Q: The target is a Marinilabiliaceae protein of the polyketide cyclase / dehydrase and lipid transport family.

Target sequence: MTRFESEIKDVNQPASAIYQVLSNFDNFDHLLPEDKISNWQSFGDSCRFEVVGLGQFGLKIVNKDADKMVKYTADGSVPFNFFLWVQLKEIDSSTTKIKVTLDADLNPMLKMVASGPLKKFVGLLAEAIASHTY

Starting minibinder: DEEEEEIIEEVEEALTQAIQILEEILSNPNASPTTIMAAFIIYLAALERLRRALRRAEEEEEEED

The two are predicted to dock like this:
């Protein structure tokens, strides 16, 4: 497994507010690139959607630890096995630290091509979680 | 040969498109967690096309021997 980690981000929210969004796809914002993704469906612990020309993909939650961690994996066919998780540590009633981690089972070719973009993705996800309106 | 080139061109277009989507998201400081996760999935879909195209090219080479 190849591991990518974000920087630790401060979020001006209690851990419970962040966890409630991350632990339920029904609570995610639905701003999607509609020319690339269609038929977004949320089922709470999983989501599904169509990627134009490639078929159906999705995410599912495989582990929850209330107010501390949510772990995701693919729901469907993917080029490599991965786990993506967000760790939360509440500092006080209004501030939480978070970190995003991705473990990906990359062969040498995928590791060469994808490591940069995947590291960037992990950082951007952490930043988006920190700036999201709860 | 011609068929293999068409496959490689399709994969390059898919990767280019996925990168362009990532760049659009990167230029938007207000991108939501959902948007970022969607971009990740689109990028995975492009990588899956690449993996399949490379496997097809390898199989054609083996059959010629």

How does this design sit on the target?

A: Its second helix does most of the work, laying I36, M37, F40, I41 and L44 against a hydrophobic surface that includes target F28, F49, F82, F121 and L125. The first helix makes lighter contact. All structures and outcomes here come from computational prediction, with nothing measured.

Q: The first step makes the binder edits L26→H, M37→D and E48→Q. L26 touches target L124, M37 sits among target F28, L59, Y72, L84 and L125, and E48 meets target P79. What happens?

A: Predicted affinity falls, so the starting design remains the baseline, the best so far. The variant cannot be placed reliably on the target. Putting a charged aspartate into a greasy pocket is the likeliest cause, though the edits are not separated.

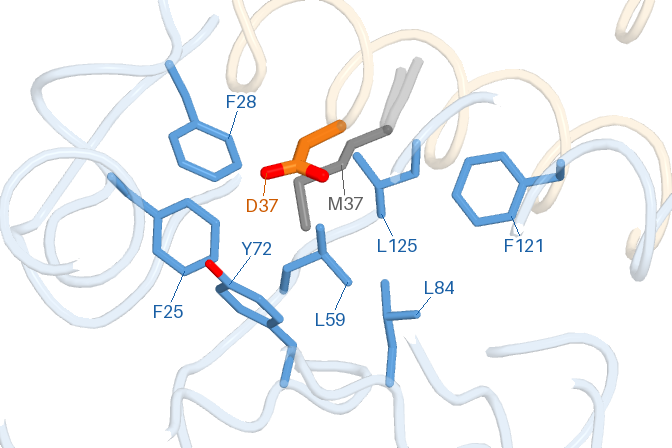
Binder M37→D, with the old side chain gray, the new one orange, and target residues including F28, L59, Y72 and L125 blue. Each close-up shows one of several predicted models, with close polar atoms joined by dashes; only those that persist from model to model count as bonds in the text.

Q: What about I36→V, F40→V and L44→S? I36 lies against target F121, L124 and L125, F40 against target F82, L102, L118 and F121, and L44 against target P79, F80 and F82.

A: The set is predicted to diminish binding and is dropped. No dependable binding arrangement emerges. Every side chain shrinks and one turns polar, which probably removes too much hydrophobic packing.

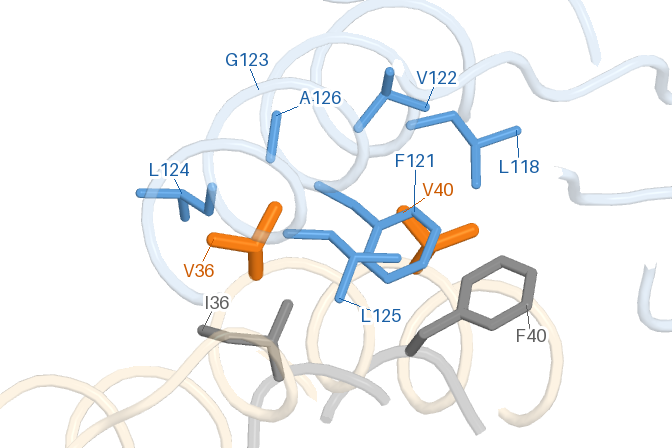
I36→V and F40→V laid onto the earlier design's pose, near target L118, F121, L124 and L125.

Q: Next come L22→Y, L26→F and A45→R. In the first helix, L22 grazes target P117 and L26 touches target L124; in the second, A45 meets target L54 and F57. How do they fare?

A: Predicted affinity is about level, and the baseline stays. Y22 and R45 hydrogen-bond to the backbones of target F121 and L54 respectively, while F26 keeps target L124. Lost contacts, including position 45's with target F57, may offset the gains.

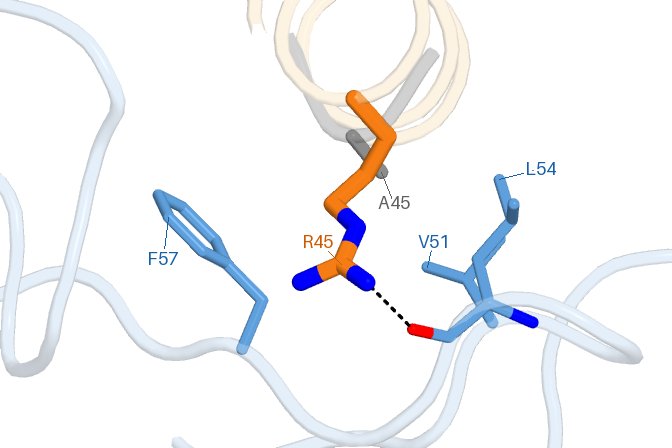
A45→R beside target V51, L54 and F57.

Q: And S32→N, I36→L and F40→H? S32, in the binder's loop, only brushes target D29 and A128, while I36 and F40 both press on target F121 and its neighbours.

A: This variant is inferior by the score and is set aside. Its position on the target is uncertain. The main suspect is histidine, a polar ring replacing phenylalanine in hydrophobic surroundings.

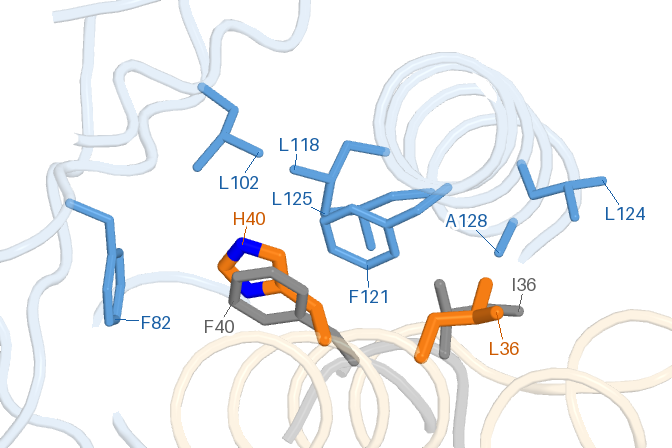
F40→H and I36→L among target F82, L102, L118, F121 and L125.

Q: What of Q17→V, I21→Y and I42→V? Q17 skims target K36, I21 rests on it, and I42 touches target K36 and I37.

A: The modelled interface is about as good as before, so none is kept. V17 has no consistent partner, Y21 stays on target K36, and V42 touches target I37 and V51. This region seems tolerant of changes in size.

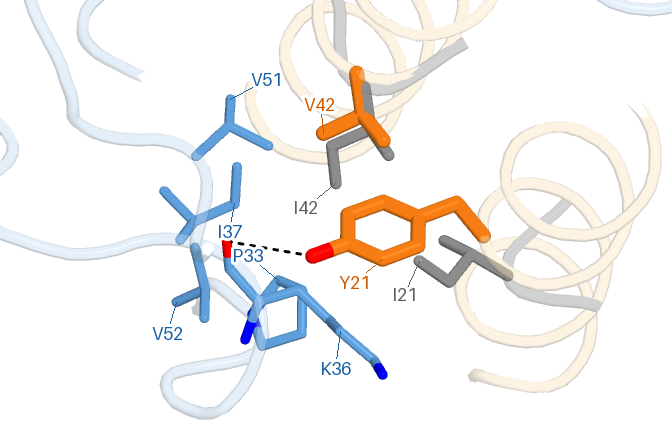
I42→V and I21→Y near target K36, I37 and V51.

Q: Another step combines I21→W, L26→W and Y43→M. The old residues contact target K36, target L124, and target A114 and P117, respectively. What is the prediction?

A: The score hardly moves, and the baseline holds. W21 remains on target K36, W26 adds target K120, and M43 lies on target P117 and L118. Extra bulk at the rim apparently offers little.

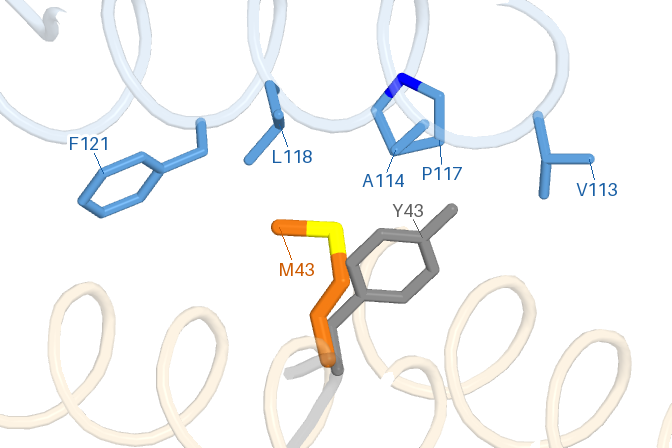
Y43→M beside target A114, P117 and L118.

Q: How about I36→M, I41→L and E48→V? I36 touches target F121, L124 and L125, I41 touches target F49, F57 and L59, and E48 touches target P79.

A: Predicted binding is essentially unchanged, and the edits are left behind. M36 keeps the same partners, L41 trades target F57 for G58, and V48 adds target V78. Binder R51 also hydrogen-bonds to the backbone of target P79. The contacts do not explain why these additions bring no benefit.

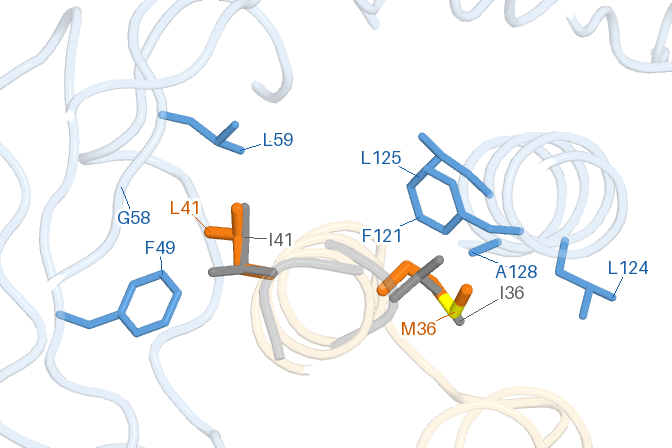
I41→L and I36→M with target F49, L59, F121 and L125.

Q: What does I36→L do alone, at that same patch of target F121, L124 and L125?

A: It roughly ties with the baseline by the score and is not adopted. L36 keeps target L124 and L125 but loses F121. Leucine being tolerated suggests that the earlier loss involving this edit owed more to F40→H or S32→N.

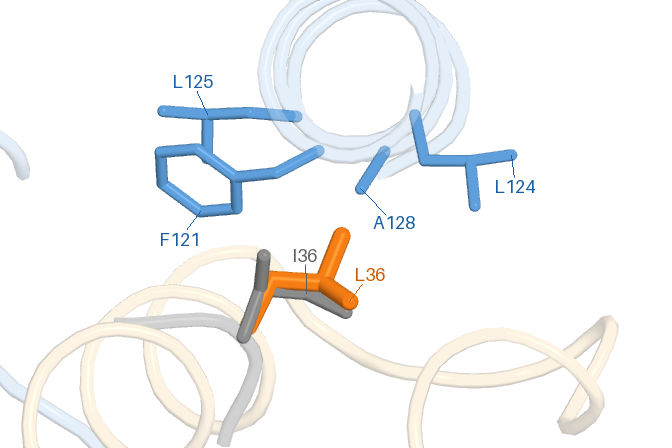
I36→L beside target F121, L124, L125 and A128.

Q: And I41→M alone, where isoleucine rests on the target's strand residues F49, F57 and L59?

A: Predicted affinity holds steady, leaving the starting design as the baseline. M41 retains target F49 and L59. Like leucine, methionine seems an adequate hydrophobic substitute here.

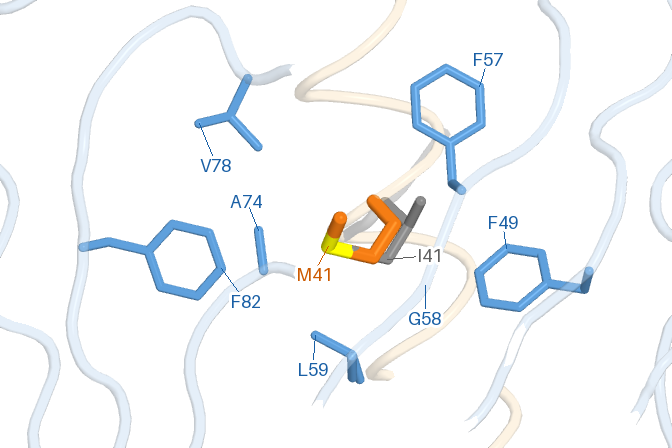
I41→M near target F49, F57, L59 and F82.

Q: The next edit is A38→I, in the second helix. The alanine scarcely reaches target L32 and I37. What follows?

A: Predicted affinity rises sharply, and this becomes the baseline. I38 nestles against target F28, W40 and F49, although binder T34 stops packing against target D29. As the sole edit, it earns the credit. The larger side chain probably fills an aromatic-lined hollow that alanine leaves empty.

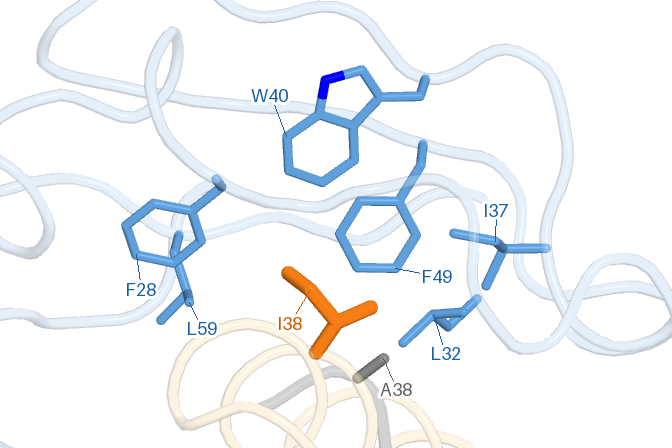
A38→I among target F28, L32, I37, W40 and F49.

Q: On that baseline, what about V11→Q, L44→V and E48→Q? V11 has no regular target contact, L44 meets target P79, F80 and F82, and E48 meets target P79.

A: The modelled interface deteriorates, so the edits are discarded. Q11 still has no partner, and Q48 adds target V78 and a hydrogen bond to target S77. V44 gains target V78 but loses F82. Shortening position 44 may be the cost, consistent with the serine variant, though neither step isolates it.

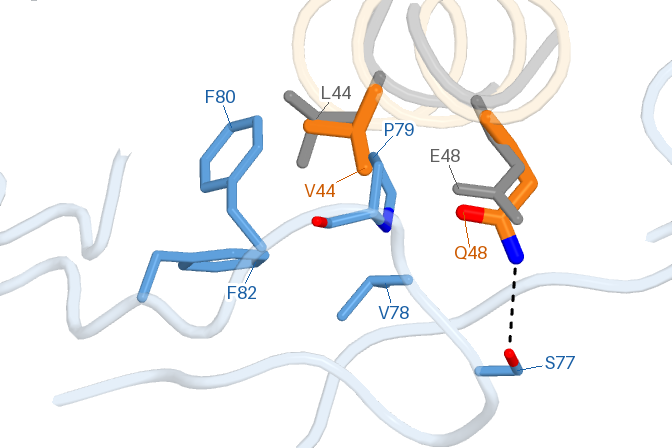
L44→V and E48→Q beside target S77, V78, P79, F80 and F82.

Q: Now I36→L and I41→M return with M37→I. Here I36 touches target F121, L124 and L125, M37 touches target F28, Y72 and L125, and I41 touches target F49, F57 and L59. What results?

A: Together they are predicted to boost binding, and all join the baseline. Binder I37 keeps methionine's partners, L36 loses target F121, and M41 swaps target F57 for F82. Binder I38 also gains target I37. Two of these edits were neutral alone, before A38→I, so the gain may come from M37→I or from a better joint fit around I38.

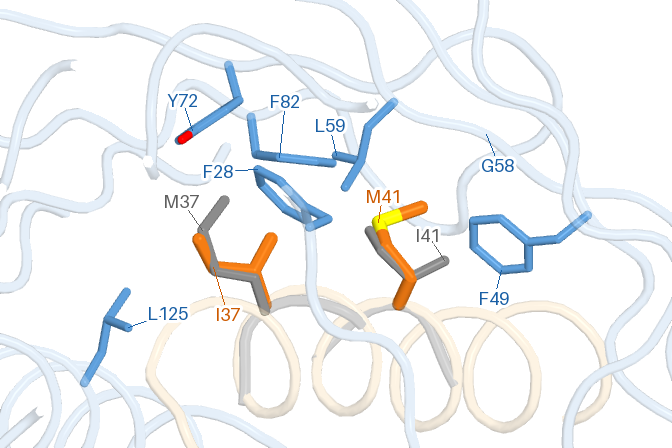
M37→I and I41→M among target F28, F49, L59, Y72, F82 and L125.

Q: What about A31→L, T35→Q and E48→L? Loop residue A31 brushes target A128. T35 touches target L32 and hydrogen-bonds to the backbone of target D29, while E48 lies on target V78 and P79.

A: The result is superior by the score, and all three carry forward. Binder L31 makes only glancing contact. Q35 rests on target D29 and L32 and bonds to the backbone of target L31. L48 adds target F57, and binder R51 bonds to the backbone of target P79, though binder I38 loses target F49. Leucine plausibly suits that nonpolar patch better than glutamate, but an earlier set with valine there was neutral, and the credit cannot be divided.

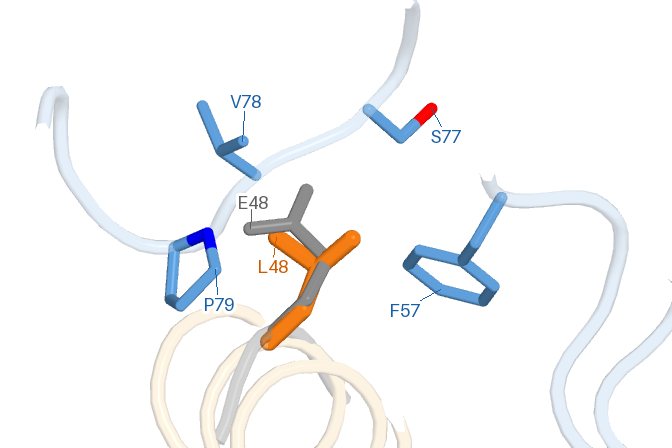
E48→L beside target F57, S77, V78 and P79.

Q: Then come S32→H, I38→M and Y43→I. S32 skims target D29, A128 and H132, I38 contacts target F28, L32, I37 and W40, and Y43 covers target P117 and L118. How does that compare?

A: Predicted affinity falls steeply, and the baseline stands. H32 settles on target H132, but M38 keeps only target L32 and W40, and I43 merely grazes target F121. The salt bridge from binder E24 to target K36 also disappears. Poorer packing at 38, 43 or both probably accounts for the drop.

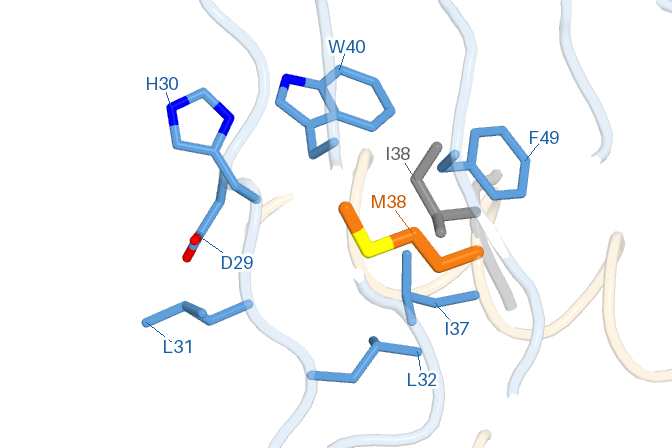
I38→M near target L32, I37, W40 and F49.

Q: What does E62→A do? The glutamate sits near the end of the second helix, with no lasting target contact.

A: It leaves predicted binding much the same and is not retained. Alanine finds no partner either, as expected away from the interface.

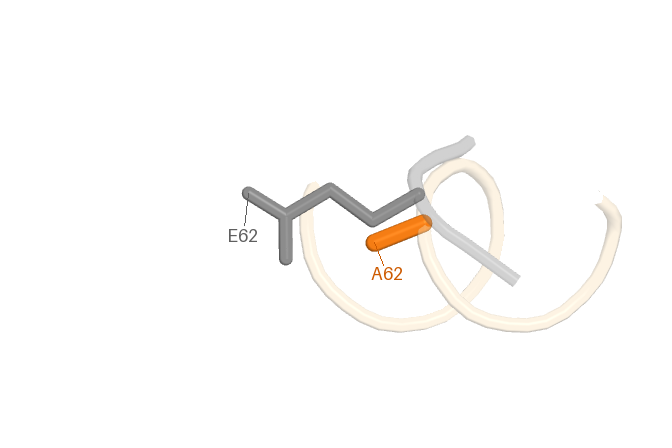
E62→A, with no target residue close enough to draw.

Q: Suppose E62→A comes with I21→D and S27→A in the first helix. None of the old residues consistently touches the target in this baseline. What then?

A: The combination is inferior by the score and goes no further. D21 forms a salt bridge with target K36, and neither alanine engages. Some contacts appear elsewhere, but binder Q17 loses target L54 and binder L36 loses target L124. Aspartate is a poor helix former, which might outweigh the new charge pair.

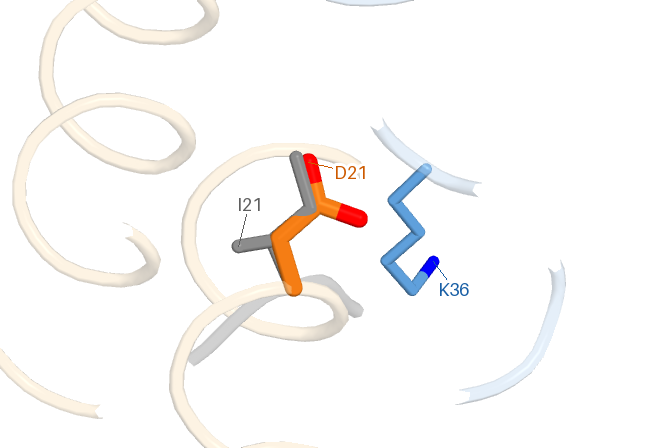
I21→D beside target K36.

Q: And T34→Y, Q35→N and L44→W? T34 touches target F28 and bonds to the backbone of target D29. Q35 contacts target D29, L31 and L32, and L44 sits on target P79, F80 and F82.

A: The modelled interface deteriorates greatly, and the edits are rejected. Y34 reaches further, to residues such as target V21 and H132, but loses its hydrogen bond. N35 keeps only the bond to target L31. W44 adds target A104, L106 and L118 and a bond to the backbone of target F80. Meanwhile binder Q17, Y43 and L47 each lose a partner. The bulky rings may shift the helix, so added contacts need not mean a better fit.

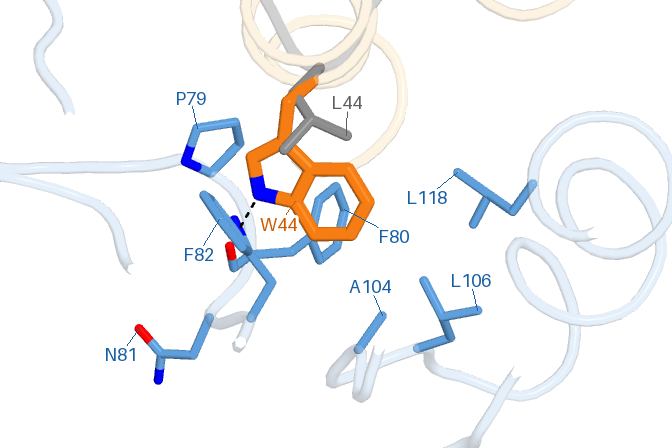
L44→W among target P79, F80, F82, A104, L106 and L118.

Q: Which design comes out best overall?

A: The one carrying A31→L, T35→Q, I36→L, M37→I, A38→I, I41→M and E48→L. It is far superior to the start by the score, and its interface is predicted with confidence.

Final sequence: DEEEEEIIEEVEEALTQAIQILEEILSNPNLSPTQLIIAFMIYLAALLRLRRALRRAEEEEEEED

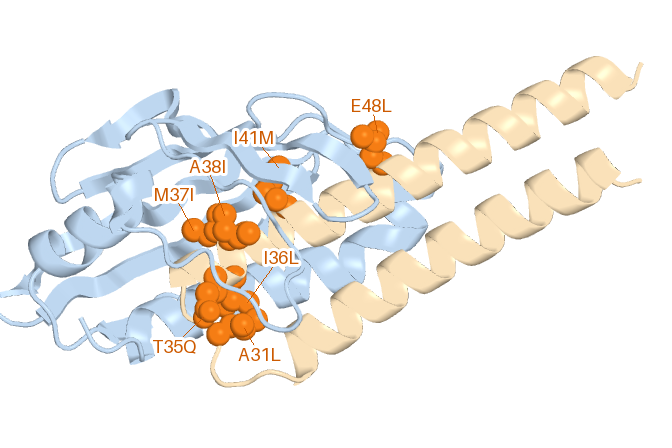
The whole final complex, with the target pale blue, the binder pale orange, and side chains that differ from the start as orange spheres.

Q: So what does this target want from a binder?

A: The predictions favor a helix with closely fitted hydrophobic side chains. The clearest evidence is for isoleucine at binder position 38, against target F28 and W40. Around it, they favor aliphatic residues or methionine at 36, 37 and 41, phenylalanine at 40, and leucine at 44 and 48, with tyrosine at 43 covering target P117 and L118. Binder T34, Q35 and R51 add hydrogen bonds to the backbones of target loops.

They disfavor charge at 37, smaller or polar residues at 40 and 44, methionine at 38 paired with isoleucine at 43, large rings at 34 and 44 together, and aspartate at 21. Those cautions are inferred from grouped edits. Overall, filling an underpacked spot in the core does more for predicted affinity than adding bulk or a salt bridge at the rim.